Redesigning a Minibinder Against a DUF4262 Protein

The target is a DUF4262 domain-containing protein from Saccharopolyspora, or possibly one domain of it: MVNTAEQHGAAVMHVAGDDNGPAYAFSVGAWRRFGKPEVVVIGLPQDVAHSVVNTYVQRSGQGERFQPGTLYGGFLQGCPVTFEKVALQHYPEYLGSAFLVYNGPDFPAVQLIASSPDEAKFPWDPDAPGGFREYQPVLTDSGTPESWTPGVDGP

The starting design is a minibinder of 76 residues: FSPSIPIRVDRSRLRAKVIVYDDETGDPVREKRIVRRLIAPRAQRRRAIAELGGEILLEALREGAEEIARRRRRRR

Predicted structure:
Amino acid sequence: MVNTAEQHGAAVMHVAGDDNGPAYAFSVGAWRRFGKPEVVVIGLPQDVAHSVVNTYVQRSGQGERFQPGTLYGGFLQGCPVTFEKVALQHYPEYLGSAFLVYNGPDFPAVQLIASSPDEAKFPWDPDAPGGFREYQPVLTDSGTPESWTPGVDGP
Amino acid sequence: FSPSIPIRVDRSRLRAKVIVYDDETGDPVREKRIVRRLIAPRAQRRRAIAELGGEILLEALREGAEEIARRRRRRR
Repeated sequence: MVNTAEQHGAAVMHVAGDDNGPAYAFSVGAWRRFGKPEVVVIGLPQDVAHSVVNTYVQRSGQGERFQPGTLYGGFLQGCPVTFEKVALQHYPEYLGSAFLVYNGPDFPAVQLIASSPDEAKFPWDPDAPGGFREYQPVLTDSGTPESWTPGVDGP
Repeated sequence: FSPSIPIRVDRSRLRAKVIVYDDETGDPVREKRIVRRLIAPRAQRRRAIAELGGEILLEALREGAEEIARRRRRRR
């Protein structure tokens, strides 16, 4: 069965880093097309972020669901990632470009959070590499994971 | 088609590149550069960037839809 409404993939927006914050990228279209959250990635080089977001969109389009606090591979070679819900307070600054497409903030979004290359440390780990929290902020209300308890039922 | 829109801000200017990728090959097939004036207080810069980015994105999606319609007419 051919569906002519499926001519458009999700868009990928990239915003370069500056004095006020790290570089980030996000999808616009995963929700409309597949009923899956949009994804935000922070602190990755543009070509890497492009590949990660596209992989998320492809796997989401195939029906895969990504649970916050679960580790996933296949996005970054050798580096597991996890997901966390993006709190609404962060939508205007990180996802505001999607507001014209969705007529406001009424769409779900998750952050794909990368671990460090060598030790698979996440920004909230006590021994995470220096500066890791600053270049990959967690977009919750608290700035730390809220969908699980680190070290108990997730990383 | 899938647009990719890198955005960079240089003082009072927002510079965007609209790159359209072929969904089958993953290759870039079109590129368009856009410059907009960014007029915002320092505290509001990220929101202003997001708003201009949304305008650019919506235009890119509209242009892509028009191109698909033109291609369908030419394939008759």

The site has two parts. The binder's first strand pairs, backbone to backbone, with a target strand running from A10 to V15. The binder's helix lies across target M13 and V28 and a helical patch between target P92 and V101. Every structure described here, and every gain, loss or lack of effect, is a computational estimate rather than a measurement.

Each mutant is built from the current lead, the best design so far, and compared with it. Changes are discarded unless said to be kept.

1. R30L and E55Q alter a strand residue with no lasting target contact and a helix residue that grazes target L100. Compared with the current lead, the pair is predicted to preserve affinity. L30 makes no lasting contact either, and Q55 still grazes target L100. A hydrogen bond from binder S4 to target H14 disappears at no apparent cost.

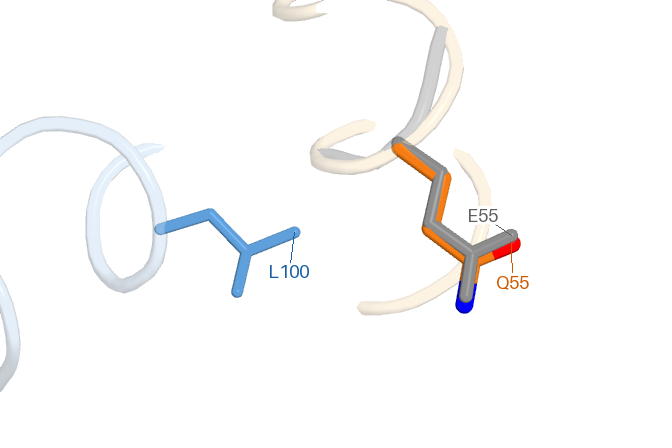
E55Q beside target L100, with the old side chain in gray, the new one in orange and the target in blue. In every panel, a dashed line is a polar contact in that particular model; the text goes by what most predictions agree on, which may be fewer bonds.

2. R46E reverses the charge of a helix residue that rests against target E93. In the prediction, this mutant looks like a long step backward. No reliable bound arrangement emerges, so its contacts cannot be read. Repulsion between the new carboxylate and target E93 is a plausible cause.

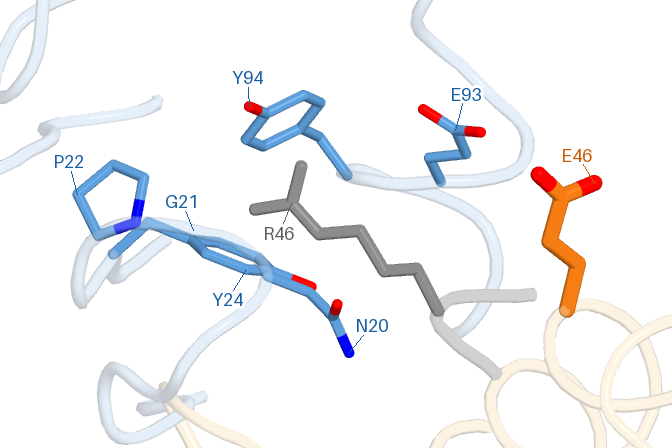
R46E, superimposed on the earlier design's pose, near target N20, Y24, E93 and Y94.

3. G54S adds a side chain where the helix backbone hydrogen-bonds to target S97. The computed effect on binding is unfavorable. S54 presses on target S97 and L100, while binder S4 and E51 gain contacts with target H50 and L100. However, binder R47, L57 and L58 lose target P92, V101 and L100, respectively. Even serine seems large enough to disturb the seating of the helix.

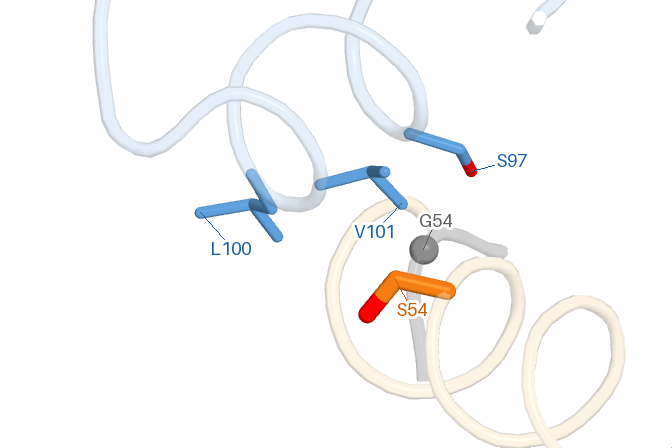
G54S with target S97, L100 and V101.

4. P6S replaces a strand proline lying against target H14 and Q46, and A50Q enlarges a helix residue that touches target G96 and bonds through its backbone to target S97. The takeaway is that predicted binding deteriorates sharply. The binder can no longer be placed with confidence. Glutamine may crowd a close backbone approach, but the effects of the two changes cannot be separated.

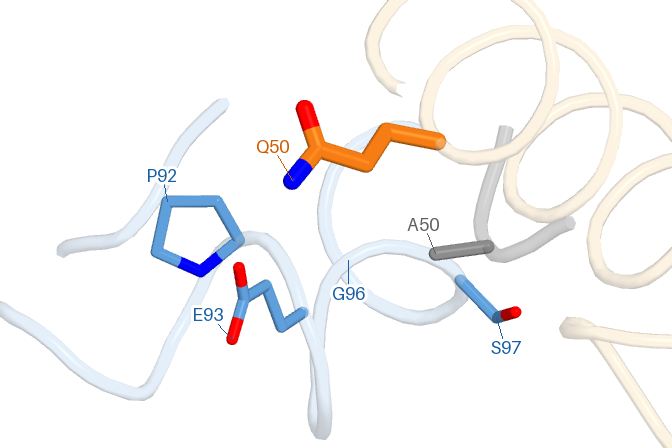
A50Q, overlaid on the earlier design's pose, with target P92, E93, G96 and S97.

5. P6K puts lysine in place of the same proline, next to target H14 and Q46. This change greatly decreases the binder's predicted affinity, and no dependable complex is found. A flexible, positively charged side chain may suit this surface poorly, although there are no contacts to confirm it.

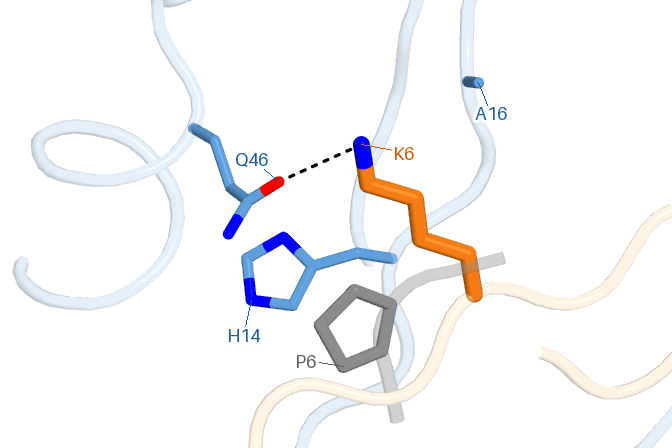
P6K near target H14, A16 and Q46.

6. L57P replaces the helix leucine nestled among target M13, V28 and V101. The modelled complex is likely looser than with the current lead. The binder sits differently, with P57 against target S97. Proline lacks both leucine's reach and the amide hydrogen used in helical bonding, so it probably gives up the hydrophobic patch and strains the helix.

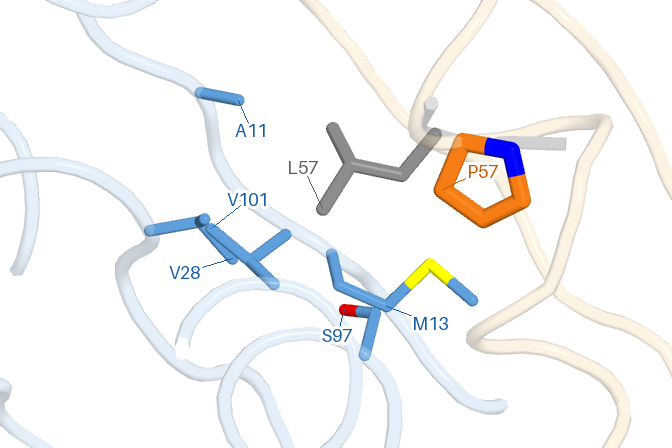
L57P with target A11, M13, V28, S97 and V101.

7. S4L removes a hydroxyl bonded to target H14, and R46L removes the arginine resting on target E93. Compared with the current lead, the pair is predicted to reduce affinity severely. No trustworthy placement results. Because mutant 1 loses the S4 bond harmlessly, suspicion falls on the missing arginine, though neither change is isolated.

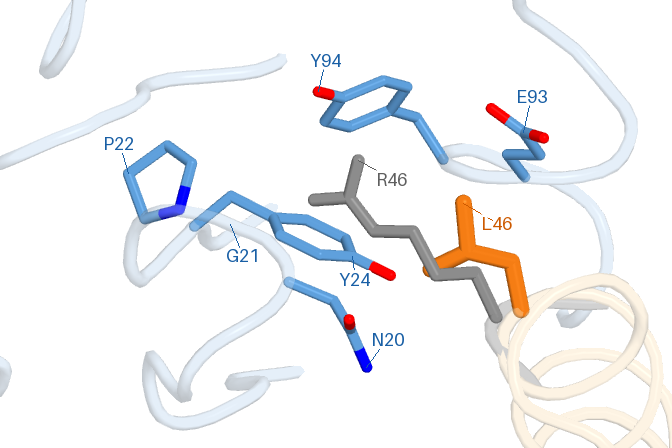
R46L, placed on the earlier design's pose, near target N20, Y24, E93 and Y94.

8. I7S changes a strand residue whose backbone pairs with target H14 and A16, while L57Y changes the leucine on target M13, V28 and V101. As modelled, the mutant looks like a major setback. The binder shifts, S7 holds no stable contact, and Y57 meets target A11, V28 and V101. Either weaker strand pairing or the bulky ring could be responsible.

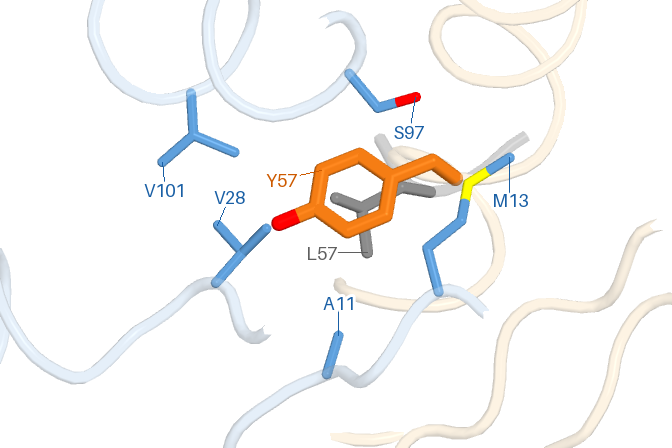
L57Y in the double mutant, with target A11, M13, V28, S97 and V101.

9. L57Y now comes alone, again replacing the leucine on target M13, V28 and V101. Its predicted effect on binding is strongly unfavorable. The binder again shifts, and Y57 trades target M13 for A11. Tyrosine is thus enough for a large loss, probably because its rigid, polar-tipped ring fits this patch less well than leucine.

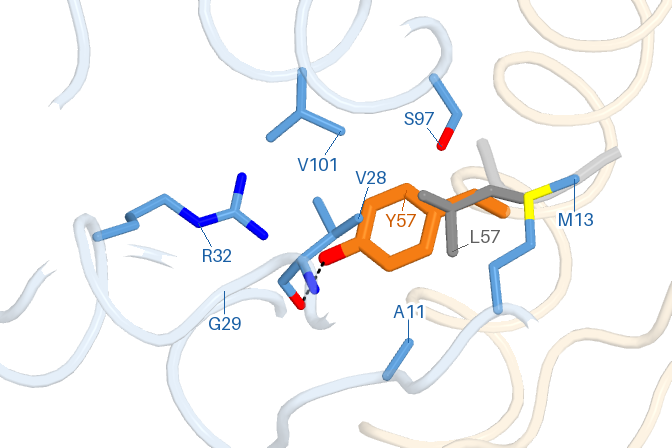
L57Y alone, among target A11, M13, V28, R32 and V101.

10. P3I replaces a strand proline that touches target A11 and pairs with the backbone of target V12. Here, predicted binding improves. I3 retains both contacts and adds a backbone hydrogen bond to target A10. Binder F1 moves a backbone bond from target G9 to A10, binder F1 and L61 settle against target G9, and binder S4 loses its bond to target H14. Isoleucine favors strands and supplies the amide hydrogen that proline lacks, which likely extends the pairing. P3I is kept.

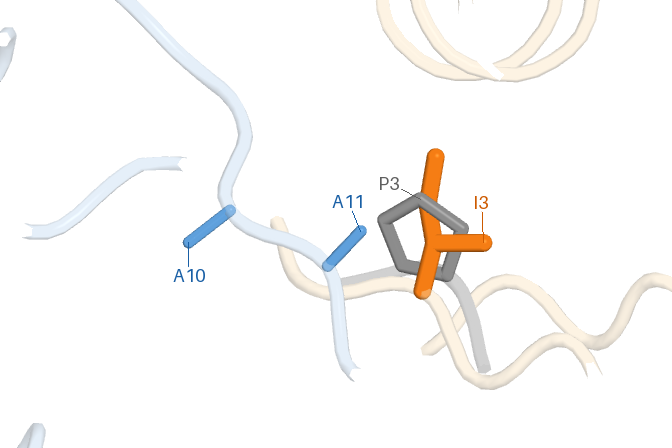
P3I beside target A10 and A11.

11. R47L replaces a helix arginine lying on target P92, and G53Q adds a side chain where the helix skims target M13 and S97. Together they markedly decrease the binder's computed affinity. L47 has no persistent contact, Q53 only brushes target M13, V15 and S97, and binder A50 loses a backbone bond to target S97. Glutamine may prop the helix away, but R47L could also contribute.

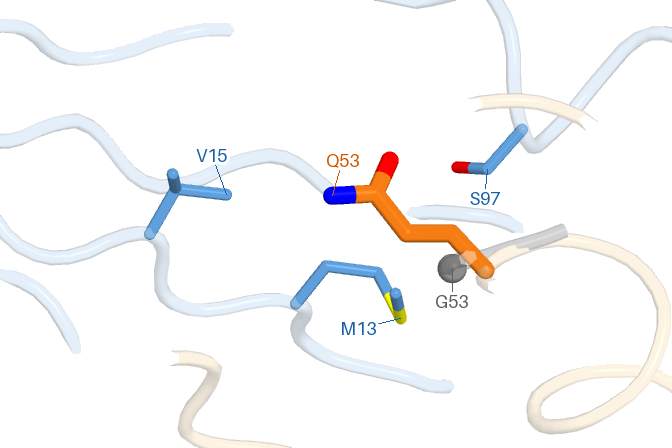
G53Q with target M13, V15 and S97.

12. I5L changes a strand residue that pairs with target V12 and H14 and leans on target M13, while R47K changes the arginine on target P92. The modelled complex is likely about as tight as with the current lead. L5 reproduces the old contacts, whereas K47 leaves target P92, suggesting that this contact matters little.

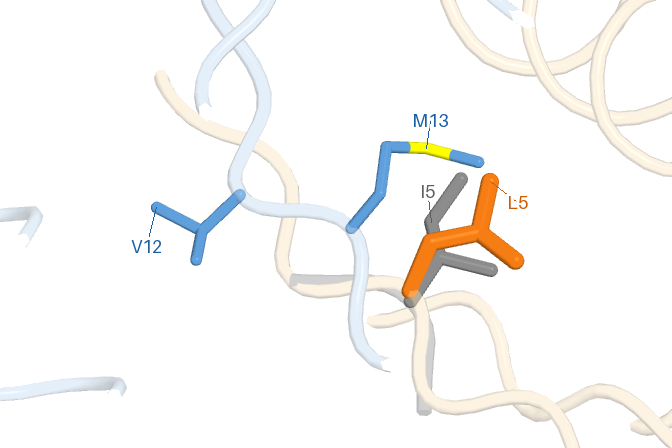
I5L beside target V12 and M13.

13. P6Y replaces the proline now touching target Q46, and A50G trims the alanine that meets target G96 and bonds to target S97. Compared with the current lead, the pair is predicted to enhance affinity. Y6 lies against target H14 and Q46, and G50 adds a backbone-to-backbone bond with target S97. Binder R45 gains a salt bridge to target D18 and contact with target N20, while binder R46 reaches target Y94. The ring's broad surface or a closer helix could explain the gain. Both changes are kept.

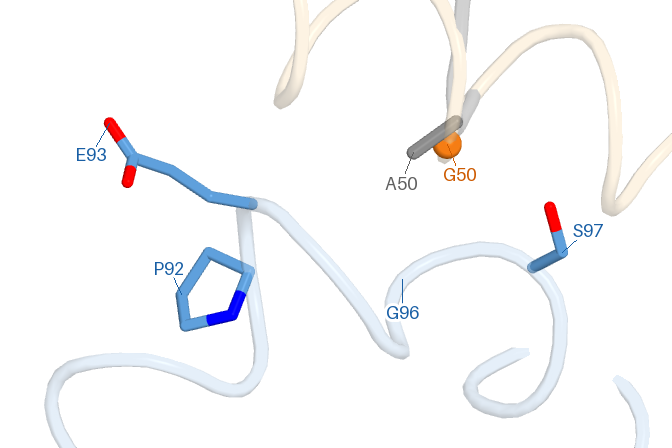
A50G with target P92, E93, G96 and S97.

14. I49F and A65I enlarge two helix residues, the first on target V15 and the second on target A5 and E6. The prediction makes this mutant look far worse. F49 stays on target V15, and I65 moves to target H8. Binder R46 takes over target D18 but loses target Y94, binder R45 loses target D18 and N20, and binder L58 gains target V101. Extra bulk at either position may displace the helix.

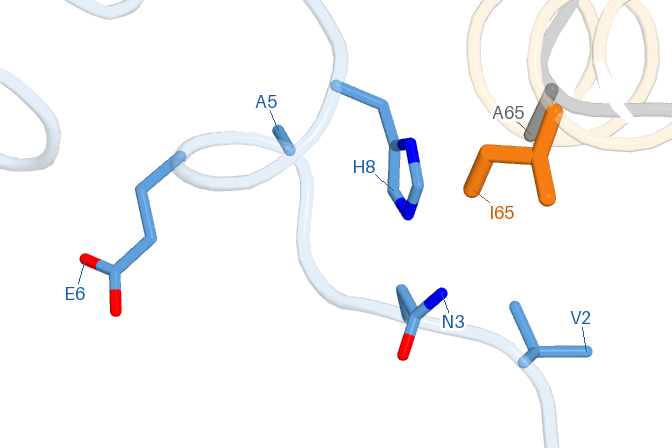
A65I near target A5, E6 and H8.

15. R15I changes a residue on the second strand that has no regular contact with the target. There is no appreciable effect on predicted binding. I15 makes no regular contact either, as expected for a position outside the interface.

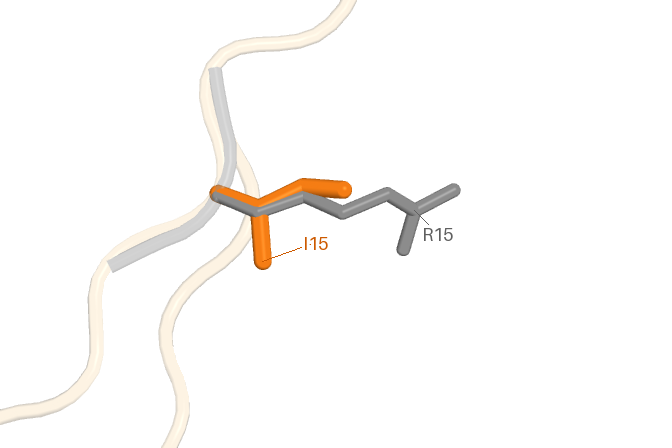
R15I, with no target residue near enough to draw.

16. F1M replaces the terminal residue that touches target H8 and G9 and pairs with target A10, and S2H changes a neighbor that only grazes target A10. The upshot is that computed binding improves. M1 retains target G9 and the backbone bond, H2 remains peripheral, and binder R46 gains a hydrogen bond to the backbone of target N20. The local contacts do not explain the gain. Both changes are kept.

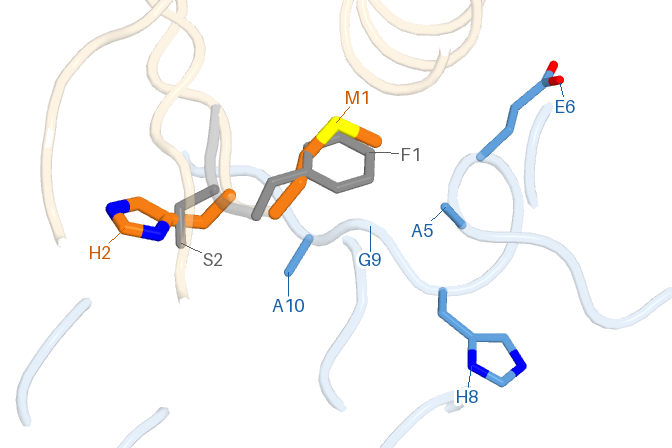
F1M and S2H with target A5, E6, H8, G9 and A10.

17. I5V shortens the residue that leans on target M13 and pairs with target V12 and H14. This change leaves the binder's predicted affinity essentially unaltered. V5 holds the same contacts, although binder R46 loses its bond to target N20. As with leucine, a similar aliphatic side chain appears sufficient.

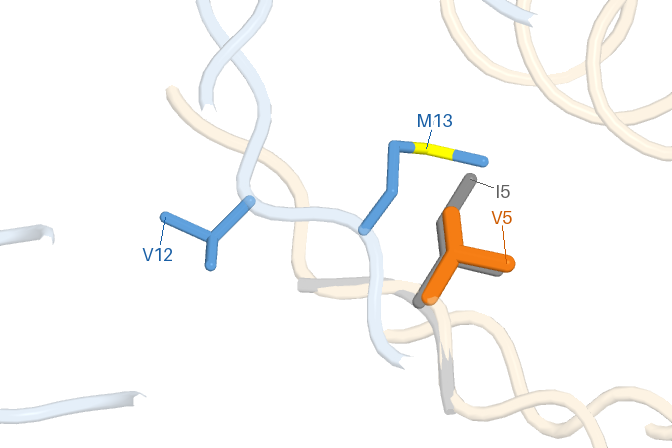
I5V beside target V12 and M13.

18. G53H places a ring where the helix skims target M13 and S97. The modelled complex is likely much looser than with the current lead. H53 presses on both residues, and binder Y6 and L61 gain target H50 and E6, respectively. Yet binder M1 loses its bond to target A10, and binder R45 loses target D18 and N20. The ring probably acts as a wedge, making local contacts at the expense of distant ones.

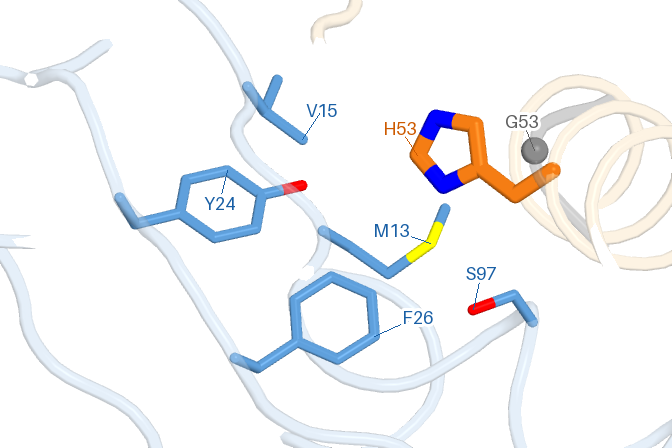
G53H among target M13, V15, Y24, F26 and S97.

19. H2S and G50A restore two starting residues, replacing the histidine that grazes target A10 and the glycine bonded to target S97. Predicted binding holds steady. S2 remains peripheral, and A50 retains the bonds and touches target G96, while binder R45 and I49 lose target N20 and V15, respectively. This suggests that P6Y and F1M supply most of the gains in mutants 13 and 16, unless the two reversions offset each other.

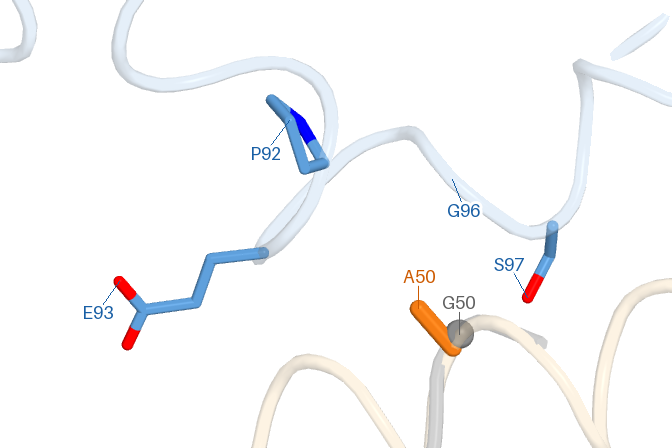
G50A with target P92, E93, G96 and S97.

The best design overall is mutant 16, which carries F1M, S2H, P3I, P6Y and A50G. It is predicted to bind far better than the starting design, and its interface is modelled with confidence.

Its sequence is: MHISIYIRVDRSRLRAKVIVYDDETGDPVREKRIVRRLIAPRAQRRRAIGELGGEILLEALREGAEEIARRRRRRR

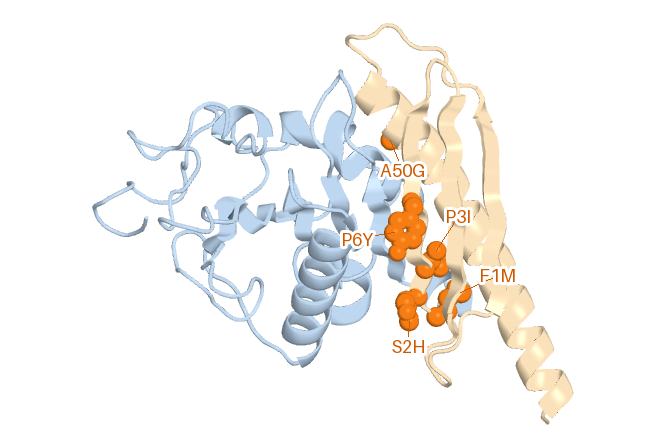
The final complex, with the target in pale blue, the binder in pale orange and side chains that differ from the start as orange spheres.

Against this target, the predictions favor a binder strand that pairs with target A10 through A16, using the backbones of binder positions 1, 3, 5 and 7. They prefer isoleucine to proline at position 3 and accept isoleucine, leucine or valine at 5. Methionine at 1 and tyrosine at 6 are probably helpful, whereas lysine at 6 is strongly disfavored.

On the binder's helix, the predictions favor small residues facing target S97: glycine or alanine at 50, and glycine at 53 and 54. Around these, they favor leucine at 57 for target M13, V28 and V101, and arginine at 46 beside target E93, with binder R45 bridging to target D18 in the best design. They argue against a negative charge at 46, proline or tyrosine at 57, enlarging 49 and 65 together, and adding bulk where the helix passes closest to the target.